# Side-chain changes in a minibinder for an isochorismatase family protein

The target is an isochorismatase family protein from Gammaproteobacteria.

Target sequence: MTRGFTESASPLGHECNEAVHNTRRVLEVFRERSWPIVFTTVAYENASEASVFRQKLPALNVLTTGSHWTELDPRLDRQAHEWVVLKKWASAFFATDLAAHLTELAVDSIVLTGLTTSGCVRATGVDALQHNFRTLVIEECVSDRDKNAHFAALHDLSAKYCDVWPLHRFFSQLQSNVCD

Starting binder sequence: MTPKEQYEKYRRENAGRRMELVRLRDPDGKEWFFFPRKSALGAFSGDMSDAEKLEILKEKYPNRQIAALVV

Predicted structure:
């Protein structure tokens, strides 16, 4: 959830205000409990980085290191101690140190939010399973410009890789001592 | 059916295959959170204390931190 994906002025952007707002609500729960929070950003230093991916999706070329588009959306209210992973591709796990850092923190479960549902979210959910993490996707915390791709990706994520919960179930389960 | 309708049908038909978020309290009052598969809760009985359930889940889930990941 960086400005390049949340702002309609970006060639990568679409209207996703509800997903950003709902992600903020989830992050406030994590902050209250001092649970780990990790963000990603996509940024490129030169033309040779992820060249095949950027040739496929030329809109990615706006994500230059230090540009406005690579900044986290300010509505997420990122705190200075909350970690930001620099990635070059769709999955947050691919060619990053994310899995190693989550293992150091004794993480076994992930609550996954972000953009787009069929892009970075789906790719990250697949890799999270492959790194042996139990992953929950929050339905109202993900968005895609293509609504058919969005629901097809939610179906794949729910059926094969992750659990997909509505936001209200996530909040209600935090209040339970034991699930019904 | 549209992809939306297919997803919504899948969700309704598979509601029982979910993970669970479990909150337990130890004797010192410290709260512990686990994110097991629902099937892992089958070892619980109605007579178990939170401390007894906690020992079961600690053994099965030695790495138990929950992280938020925003992509």
């Amino acid at each position: 959830m960086t400005r390049g994906f949340t702002e309609s002025a970006s060639p990568l952007g679409h209207e996703c205000n509800e997903a950003v707002h709902n992600t903020r609500r989830v992050l406030e729960v994590f902050r209250e409990r001092s649970w780990p929070i990790v963000f990603t950003t996509v940024a490129y230093e030169n033309a040779s980085e992820a060249s095949v991916f950027r040739q496929k999706l030329p809109a990615l070329n706006v994500l230059t290191t230090g540009s406005h588009w690579t900044e986290l959306d300010p509505r997420l209210d990122r705190q200075a101690h909350e970690w930001v992973v620099l990635k070059k591709w769709a999955s947050a796990f691919f060619a990053t140190d994310l899995a190693a850092h989550l293992t150091e923190l004794a993480v076994d479960s992930i609550v996954l939010t972000g953009l787009t549902t069929s892009g970075c979210v789906r790719a990250t959910g697949v890799d999270a399973l492959q790194h042996n993490f139990r992953t929950l996707v929050i339905e109202e915390c993900v968005s895609d410009r293509d609504k058919n791709a969005h629901f097809a990706a939610l179906h794949d994520l729910s059926a094969k890789y992750c659990d997909v919960w509505p936001l209200h179930r996530f909040f209600s389960q935090l209040q339970s001592n034991v699930c019904d | 059916m549209t992809p939306k309708e297919q997803y919504e049908k899948y969700r309704r038909e598979n509601a029982g295959r979910r993970m669970e978020l479990v909150r337990l309290r130890d004797p010192d009052g410290k709260e512990w959170f686990f994110f097991p598969r629902k099937s892992a809760l089958g070892a619980f009985s109605g007579d178990m204390s939170d401390a007894e359930k906690l020992e079961i889940l600690k053994e099965k889930y030695p790495n138990r931190q929950i992280a938020a990941l925003v992509v």

Binding was never measured, and every structure and effect described here is a computational prediction.

## The third strand and the loops

In trial 1, arginine in place of Gln65, in the binder's third strand, is predicted to render the binder more potent at binding the target. Arg65 keeps the backbone hydrogen bonds to target Ala106 and Asp108 but loses the one to Ser109. Its longer side chain adds packing against target Pro36 and a hydrogen bond to the Leu105 backbone, which may explain the gain. This variant becomes the working design.

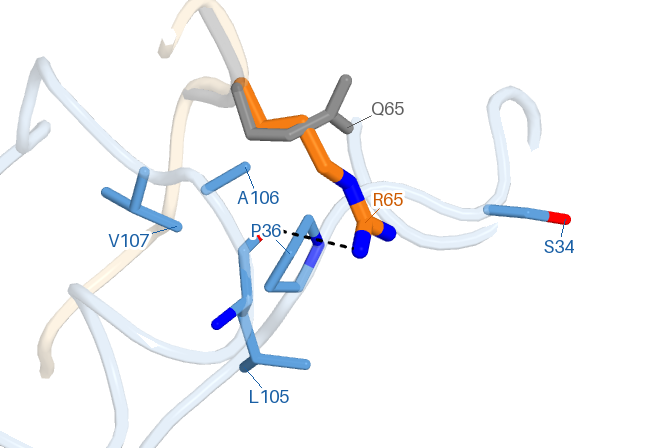
Arginine (new, orange) in place of Gln65 (old, gray), with target Pro36, Leu105, Ala106 and Val107 in blue. The close-ups each come from a single predicted structure, whose polar contacts are dashed; the text goes by what most predictions agree on, which may be fewer bonds.

In trial 2, tyrosine in place of Phe44 seems, in the model, to disfavor complex formation relative to the working design. Neither ring makes steady contact with the target from this loop. A salt bridge from binder Glu20 to target Arg169 disappears, so the cost may be indirect. Phe44 stays.

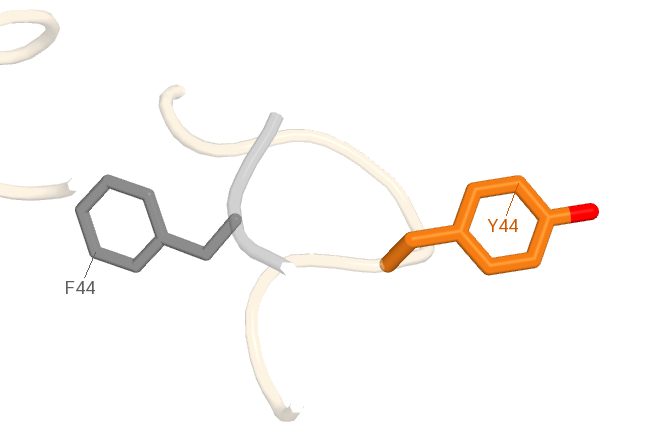
Tyrosine in place of Phe44, with the old binder superposed on the new pose and no target residue close enough to show.

Trial 3 puts isoleucine in place of Val22, leucine in place of Ala68 and isoleucine in place of Leu69, and predicted affinity is about that of the working design. In the first strand, Ile22 meets target Val178 as valine did. In the third, Leu68 reaches beyond target Phe30 to Val26, Leu27 and Val111, while Ile69 gives up target Val38 and binder Val70 gives up target Leu27. Gains and losses may cancel, and none of these mutations is kept.

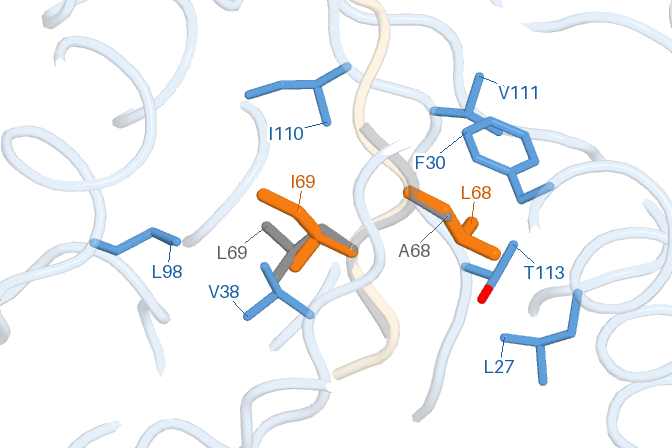
Leucine in place of Ala68 and isoleucine in place of Leu69, near target Leu27, Phe30, Val38, Leu98 and Val111.

In trial 4, a variant with asparagine in place of Leu21, tryptophan in place of Pro36 and leucine in place of Ile66 is predicted to engage the target far less strongly than the working design. The polar Asn21 keeps target Gln173 but loses Trp165 and Leu174, plausibly shedding useful hydrophobic burial. Trp36, in another loop, rests against target Arg134, while binder Met19 leaves that residue. Leu66 adds strand contacts with target Ser109, Ile110 and Val111. The cause is not isolated, and the variant is dropped.

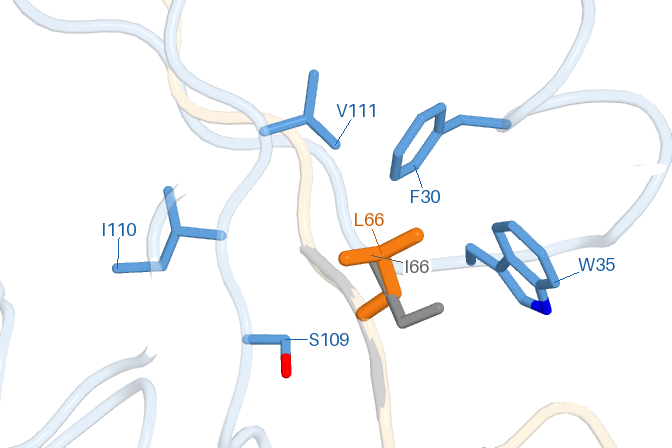
Leucine in place of Ile66, with target Phe30, Trp35, Ser109, Ile110 and Val111.

In trial 5, tyrosine in place of Arg23, with tryptophan in place of both Arg65 and Ile66, is predicted to render the binder far less potent. In the first strand, Tyr23 forfeits arginine's hydrogen bonds to target Gln175 and Asn177. Trp65 loses target Pro36 and Leu105, the contacts gained in trial 1. Trp66 touches more of the target, reaching Leu136, but adjacent bulky rings may fit this strand poorly. The working design is unchanged.

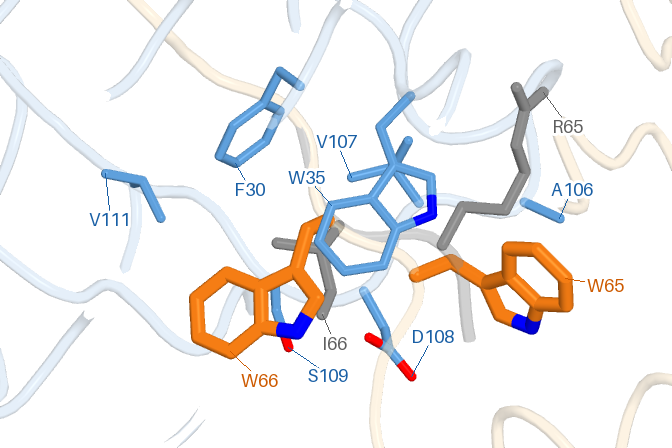
Tryptophan in place of Arg65 and Ile66, near target Phe30, Trp35, Ala106, Val107 and Val111.

In trial 6, histidine in place of Tyr7, glutamate in place of Ala68 and tryptophan in place of Val71 are predicted to strongly disfavor complex formation, and no reliable binding arrangement emerges. In the working design, helix residue Tyr7 hydrogen-bonds to target Glu139, Ala68 faces target Phe30, and Val71 sits among target Leu112, Cys120, Val121 and Thr124. Burying a charge at 68 or overfilling the space at 71 could each be damaging, though neither is tested alone. All are discarded.

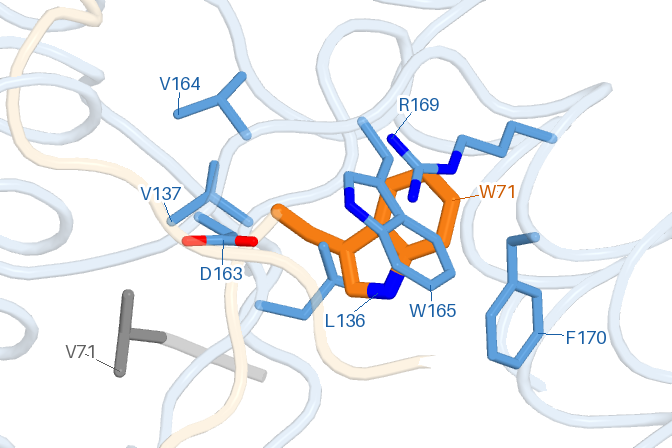
Tryptophan in place of Val71, with the variant superposed on the earlier design's pose near target Leu136, Val137, Trp165 and Phe170.

## The helix and the strand core

In trial 7, with lysine in place of Gln6, predicted affinity is essentially that of the working design. Glutamine at this helix position has no steady target contact, and lysine only grazes target His155, consistent with a peripheral site. Gln6 is retained.

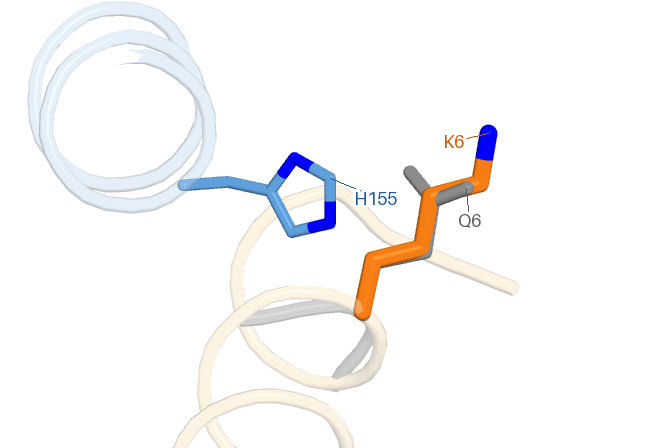
Lysine in place of Gln6, with target His155.

In trial 8, the variant with proline in place of Tyr7 is modelled as engaging the target less strongly than the working design. Tyrosine hydrogen-bonds to target Glu139 and lies against Phe151, Leu154 and His155, whereas proline holds none of these. Binder Pro3, Lys4 and Tyr10 also lose contacts. Proline removes the aromatic ring and lacks a backbone amide hydrogen, so it probably both strips an anchor and disturbs the helix. Tyr7 stays.

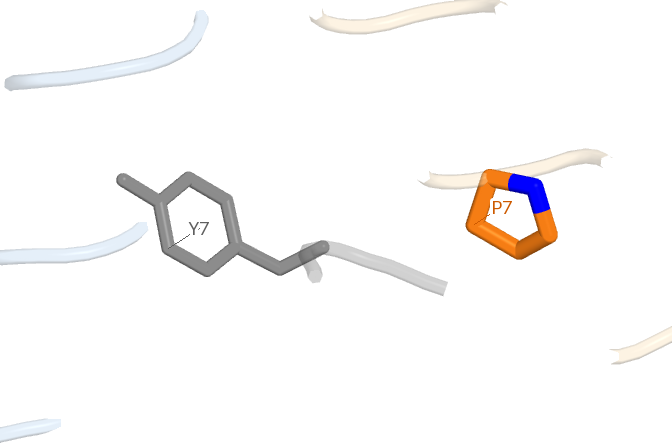
Proline in place of Tyr7, with the old binder superposed on the new pose and no target residue near enough to draw.

In trial 9, glutamate in place of Lys4 renders the binder neither more nor less potent in the prediction. Both side chains lie against target Phe151 from the helix, and glutamate adds a salt bridge to target Lys147. Such pairs often contribute little when exposed to water, and binder Arg23 also loses its hydrogen bond to target Gln175. The mutation is not adopted.

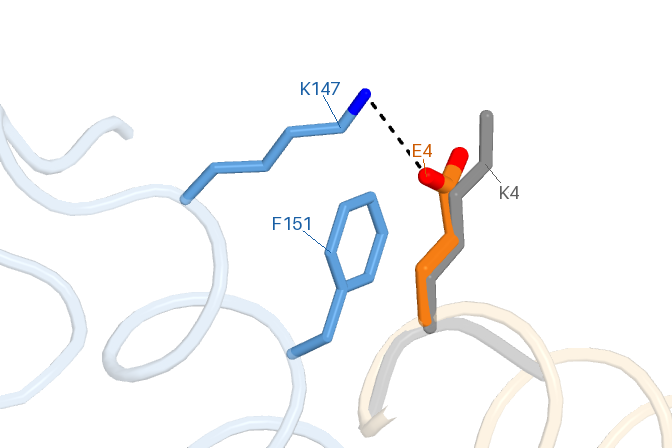
Glutamate in place of Lys4, with target Lys147 and Phe151.

In trial 10, isoleucine in place of Val70 seems to leave predicted complex formation unaffected. Both residues are beta-branched and suit a strand. Each contacts target Met1, Thr23, Leu27 and Phe39 and pairs its backbone with Val38 and Thr40, so the extra carbon apparently fits without benefit. Val70 remains.

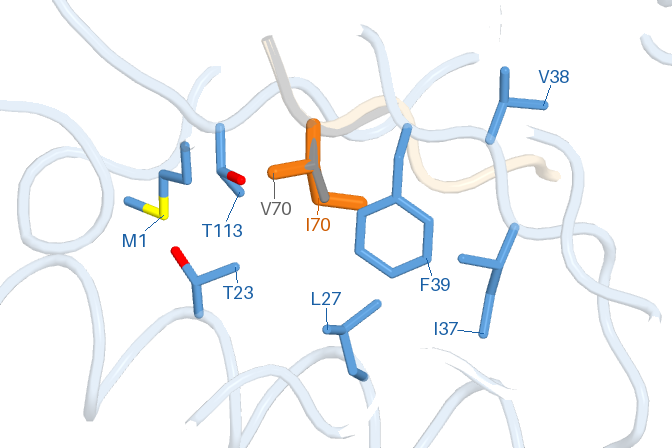
Isoleucine in place of Val70, among target Met1, Thr23, Leu27, Val38 and Phe39.

Trial 11 combines aspartate in place of Tyr10, leucine in place of Phe33 and isoleucine in place of Ala67, and predicted affinity is much lower than the working design's. Asp10 hydrogen-bonds to target His155 but no longer covers Ser158 and Ala159. Leu33, in the second strand, preserves contact with target Trp35 and Leu174. Ile67 additionally meets target Ile37, Val38, Leu102 and Ile110, which could mean crowding. Either that or the missing ring at 10 might be responsible, and the variant is set aside.

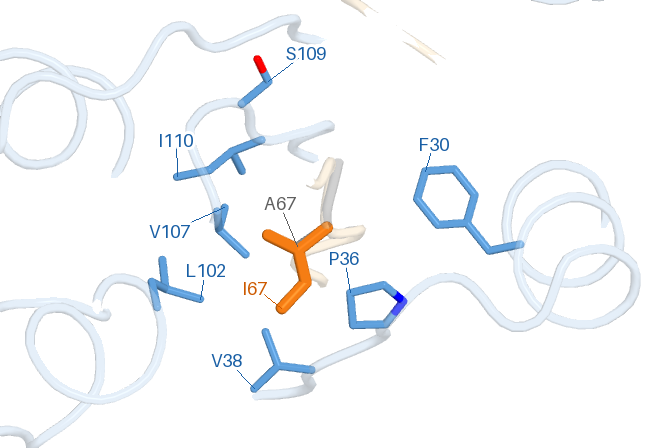
Isoleucine in place of Ala67, near target Pro36, Val38, Leu102, Val107 and Ile110.

In trial 12, a variant with glutamate in place of Tyr7, tryptophan in place of Tyr10 and histidine in place of Leu21 is predicted to engage the target far less strongly than the working design. The binder shifts, and none of the new residues makes steady contact. The helix loses its hold around target Phe151 and His155, and the loop residue leaves target Trp165 and Leu174. Repulsion between binder Glu7 and target Glu139 may contribute. Nothing is carried forward.

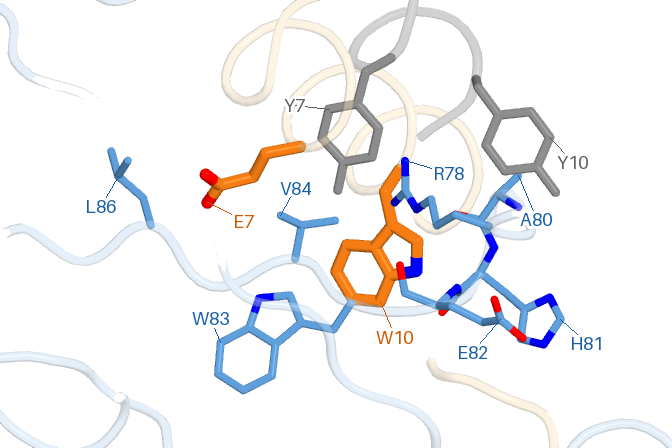
Glutamate in place of Tyr7 and tryptophan in place of Tyr10, with the old binder superposed on the new pose near target His81, Glu82 and Trp83.

## The loops and adjoining contacts

In trial 13, lysine in place of Arg64 is predicted to render the binder less potent. Both residues, in the loop before the third strand, make the same backbone hydrogen bond to target Ala106, so the contacts do not explain the decline. Arg64 is kept.

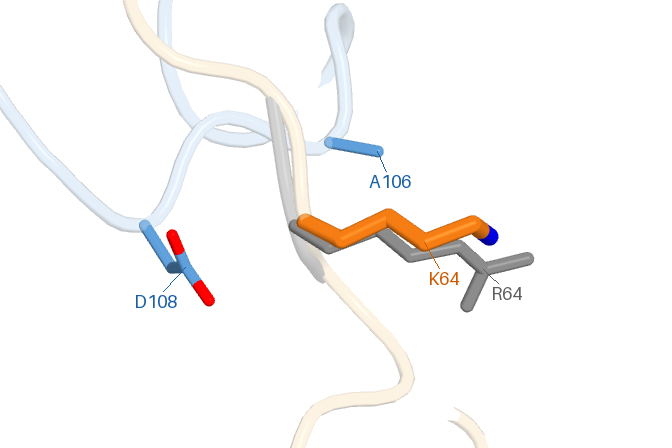
Lysine in place of Arg64, with target Ala106 and Asp108.

In trial 14, lysine in place of Met19 is computed to strongly disfavor complex formation relative to the working design. From the loop after the helix, methionine lies against target Arg134, Thr135 and Asp163 and makes a backbone hydrogen bond to Asp163. Lysine still touches Asp163, but its backbone bonds to target Arg169 instead, and its positive charge sits close to Arg134. Repulsion and lost packing probably unsettle the loop. Met19 stays.

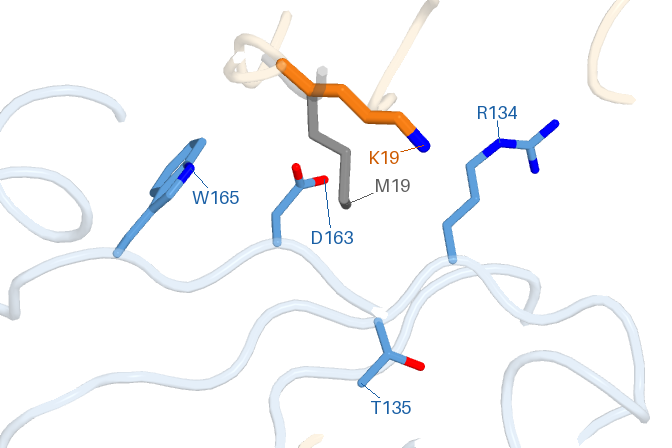
Lysine in place of Met19, with target Arg134, Thr135, Asp163 and Trp165.

In trial 15, with tyrosine in place of Arg17, predicted affinity is higher than the working design's. Arginine in this same loop has no steady partner, whereas tyrosine settles against target Trp165, Pro166 and Arg169. A neutral aromatic ring likely suits this partly nonpolar, partly cationic patch. Binder Arg11 and Arg18 gain hydrogen bonds to target Val164 and Asp163, respectively, although binder Leu21 leaves Trp165. Tyr17 joins Arg65 in the working design.

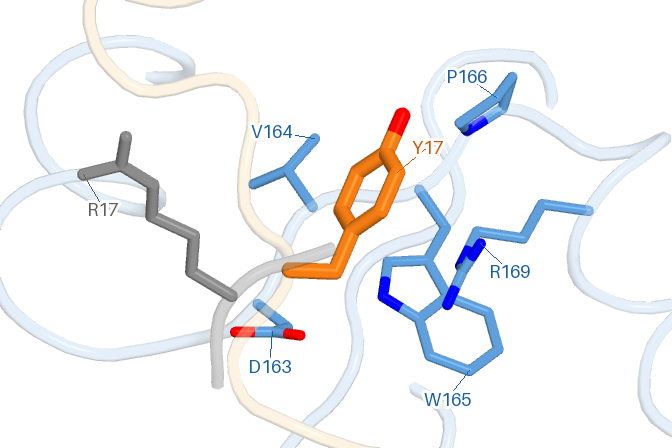
Tyrosine in place of Arg17, with target Trp165, Pro166 and Arg169.

In trial 16, a variant with phenylalanine in place of Arg23, tyrosine in place of Phe35 and leucine in place of Val70 is predicted to engage the target far less strongly than the working design. Phe23 trades hydrogen bonds for packing on target Trp35 and Leu174. In its loop, Tyr35 gains a hydrogen bond to target Asp163, while binder Arg18 loses its own. Leu70 abandons valine's packing partners and its backbone pairing with target Val38 and Thr40, now touching Val38 and Leu112. A displaced strand end is a plausible but unproven cause, and the variant is dropped.

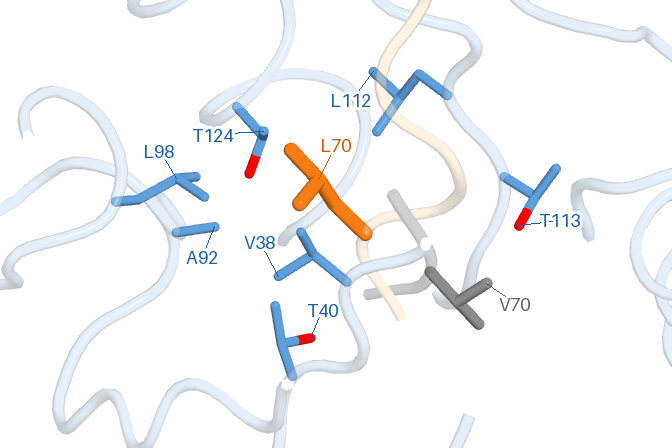
Leucine in place of Val70, near target Val38, Thr40, Leu112 and Thr113.

In trial 17, serine in place of Glu20, leucine in place of Asn63 and glutamate in place of Arg65 together render the binder less potent in the prediction. Loop position 20 makes only glancing contact before and after, and Leu63, also in a loop, adds packing against target Asp108. Glu65 loses target Pro36 and cannot donate arginine's hydrogen bond to the Leu105 backbone. This agrees with trial 1, although the other mutations may contribute. None is retained.

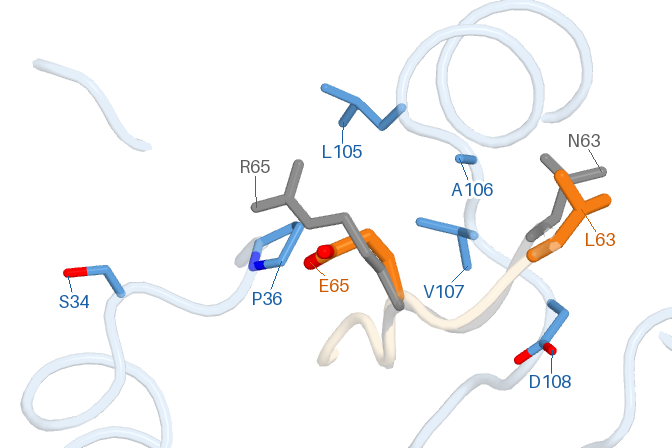
Glutamate in place of Arg65 and leucine in place of Asn63, near target Pro36, Leu105, Ala106 and Asp108.

In trial 18, phenylalanine in place of Tyr10, histidine in place of Arg64 and leucine in place of Ala68 are predicted to favor complex formation relative to the working design. Phe10 preserves packing on target His155, Ser158 and Ala159, suggesting that the hydroxyl is dispensable, and His64 keeps the backbone bond to target Ala106. Leu68 again extends to target Val26, Leu27 and Val111, as binder Val70 leaves Leu27. Better hydrophobic filling may help, but Leu68 brought no net gain with different partners in trial 3, so it cannot take sole credit. All three mutations are carried forward.

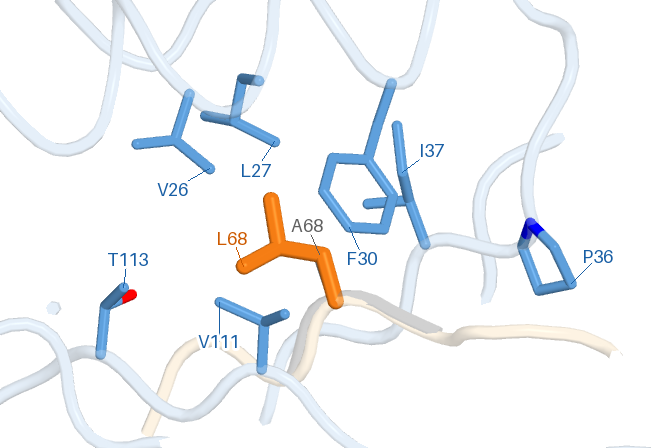
Leucine in place of Ala68, among target Val26, Leu27, Phe30 and Val111.

## The interface as a whole

The best design overall carries Phe10, Tyr17, His64, Arg65 and Leu68. It is predicted to bind far better than the starting binder, with a confidently modelled interface.

Final binder sequence: MTPKEQYEKFRRENAGYRMELVRLRDPDGKEWFFFPRKSALGAFSGDMSDAEKLEILKEKYPNHRIALLVV

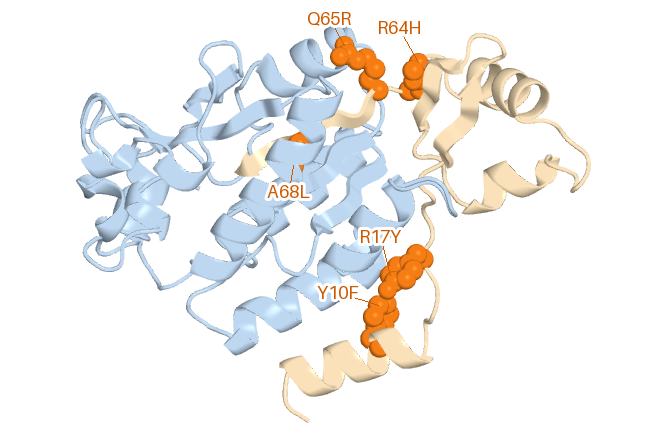
The final complex, with the target in pale blue, the binder in pale orange and side chains that differ from the start as orange spheres.

The predictions favor a binder whose third strand pairs with target backbone on both sides, along Pro36 to Thr40 and Ala106 to Leu115. The favored strand has arginine at binder position 65, reaching the target's Leu105 backbone, followed by nonpolar residues: Ile66, a small Ala67, Leu68, Leu69, valine or isoleucine at 70, and Val71. On the binder's helix, the predictions favor Tyr7 against target Glu139 and Phe151 and a phenyl ring at 10 over target His155, while positions 4 and 6 tolerate the charge changes tried. In the following loop, they favor aromatic Tyr17 against target Trp165, uncharged Met19 beside target Arg134 and hydrophobic Leu21 near target Leu174.

Taken singly, proline at 7, lysine at 19 or 64 and tyrosine at 44 are predicted to weaken binding. Evidence from combined mutations, which is less certain, argues against tryptophan or charged residues in the strand's nonpolar stretch, leucine at 70, and aromatic rings in place of Arg23. Extra contacts alone do not ensure a predicted gain, and the favored side chains are those that add packing while preserving the strand pairing and the helix anchors.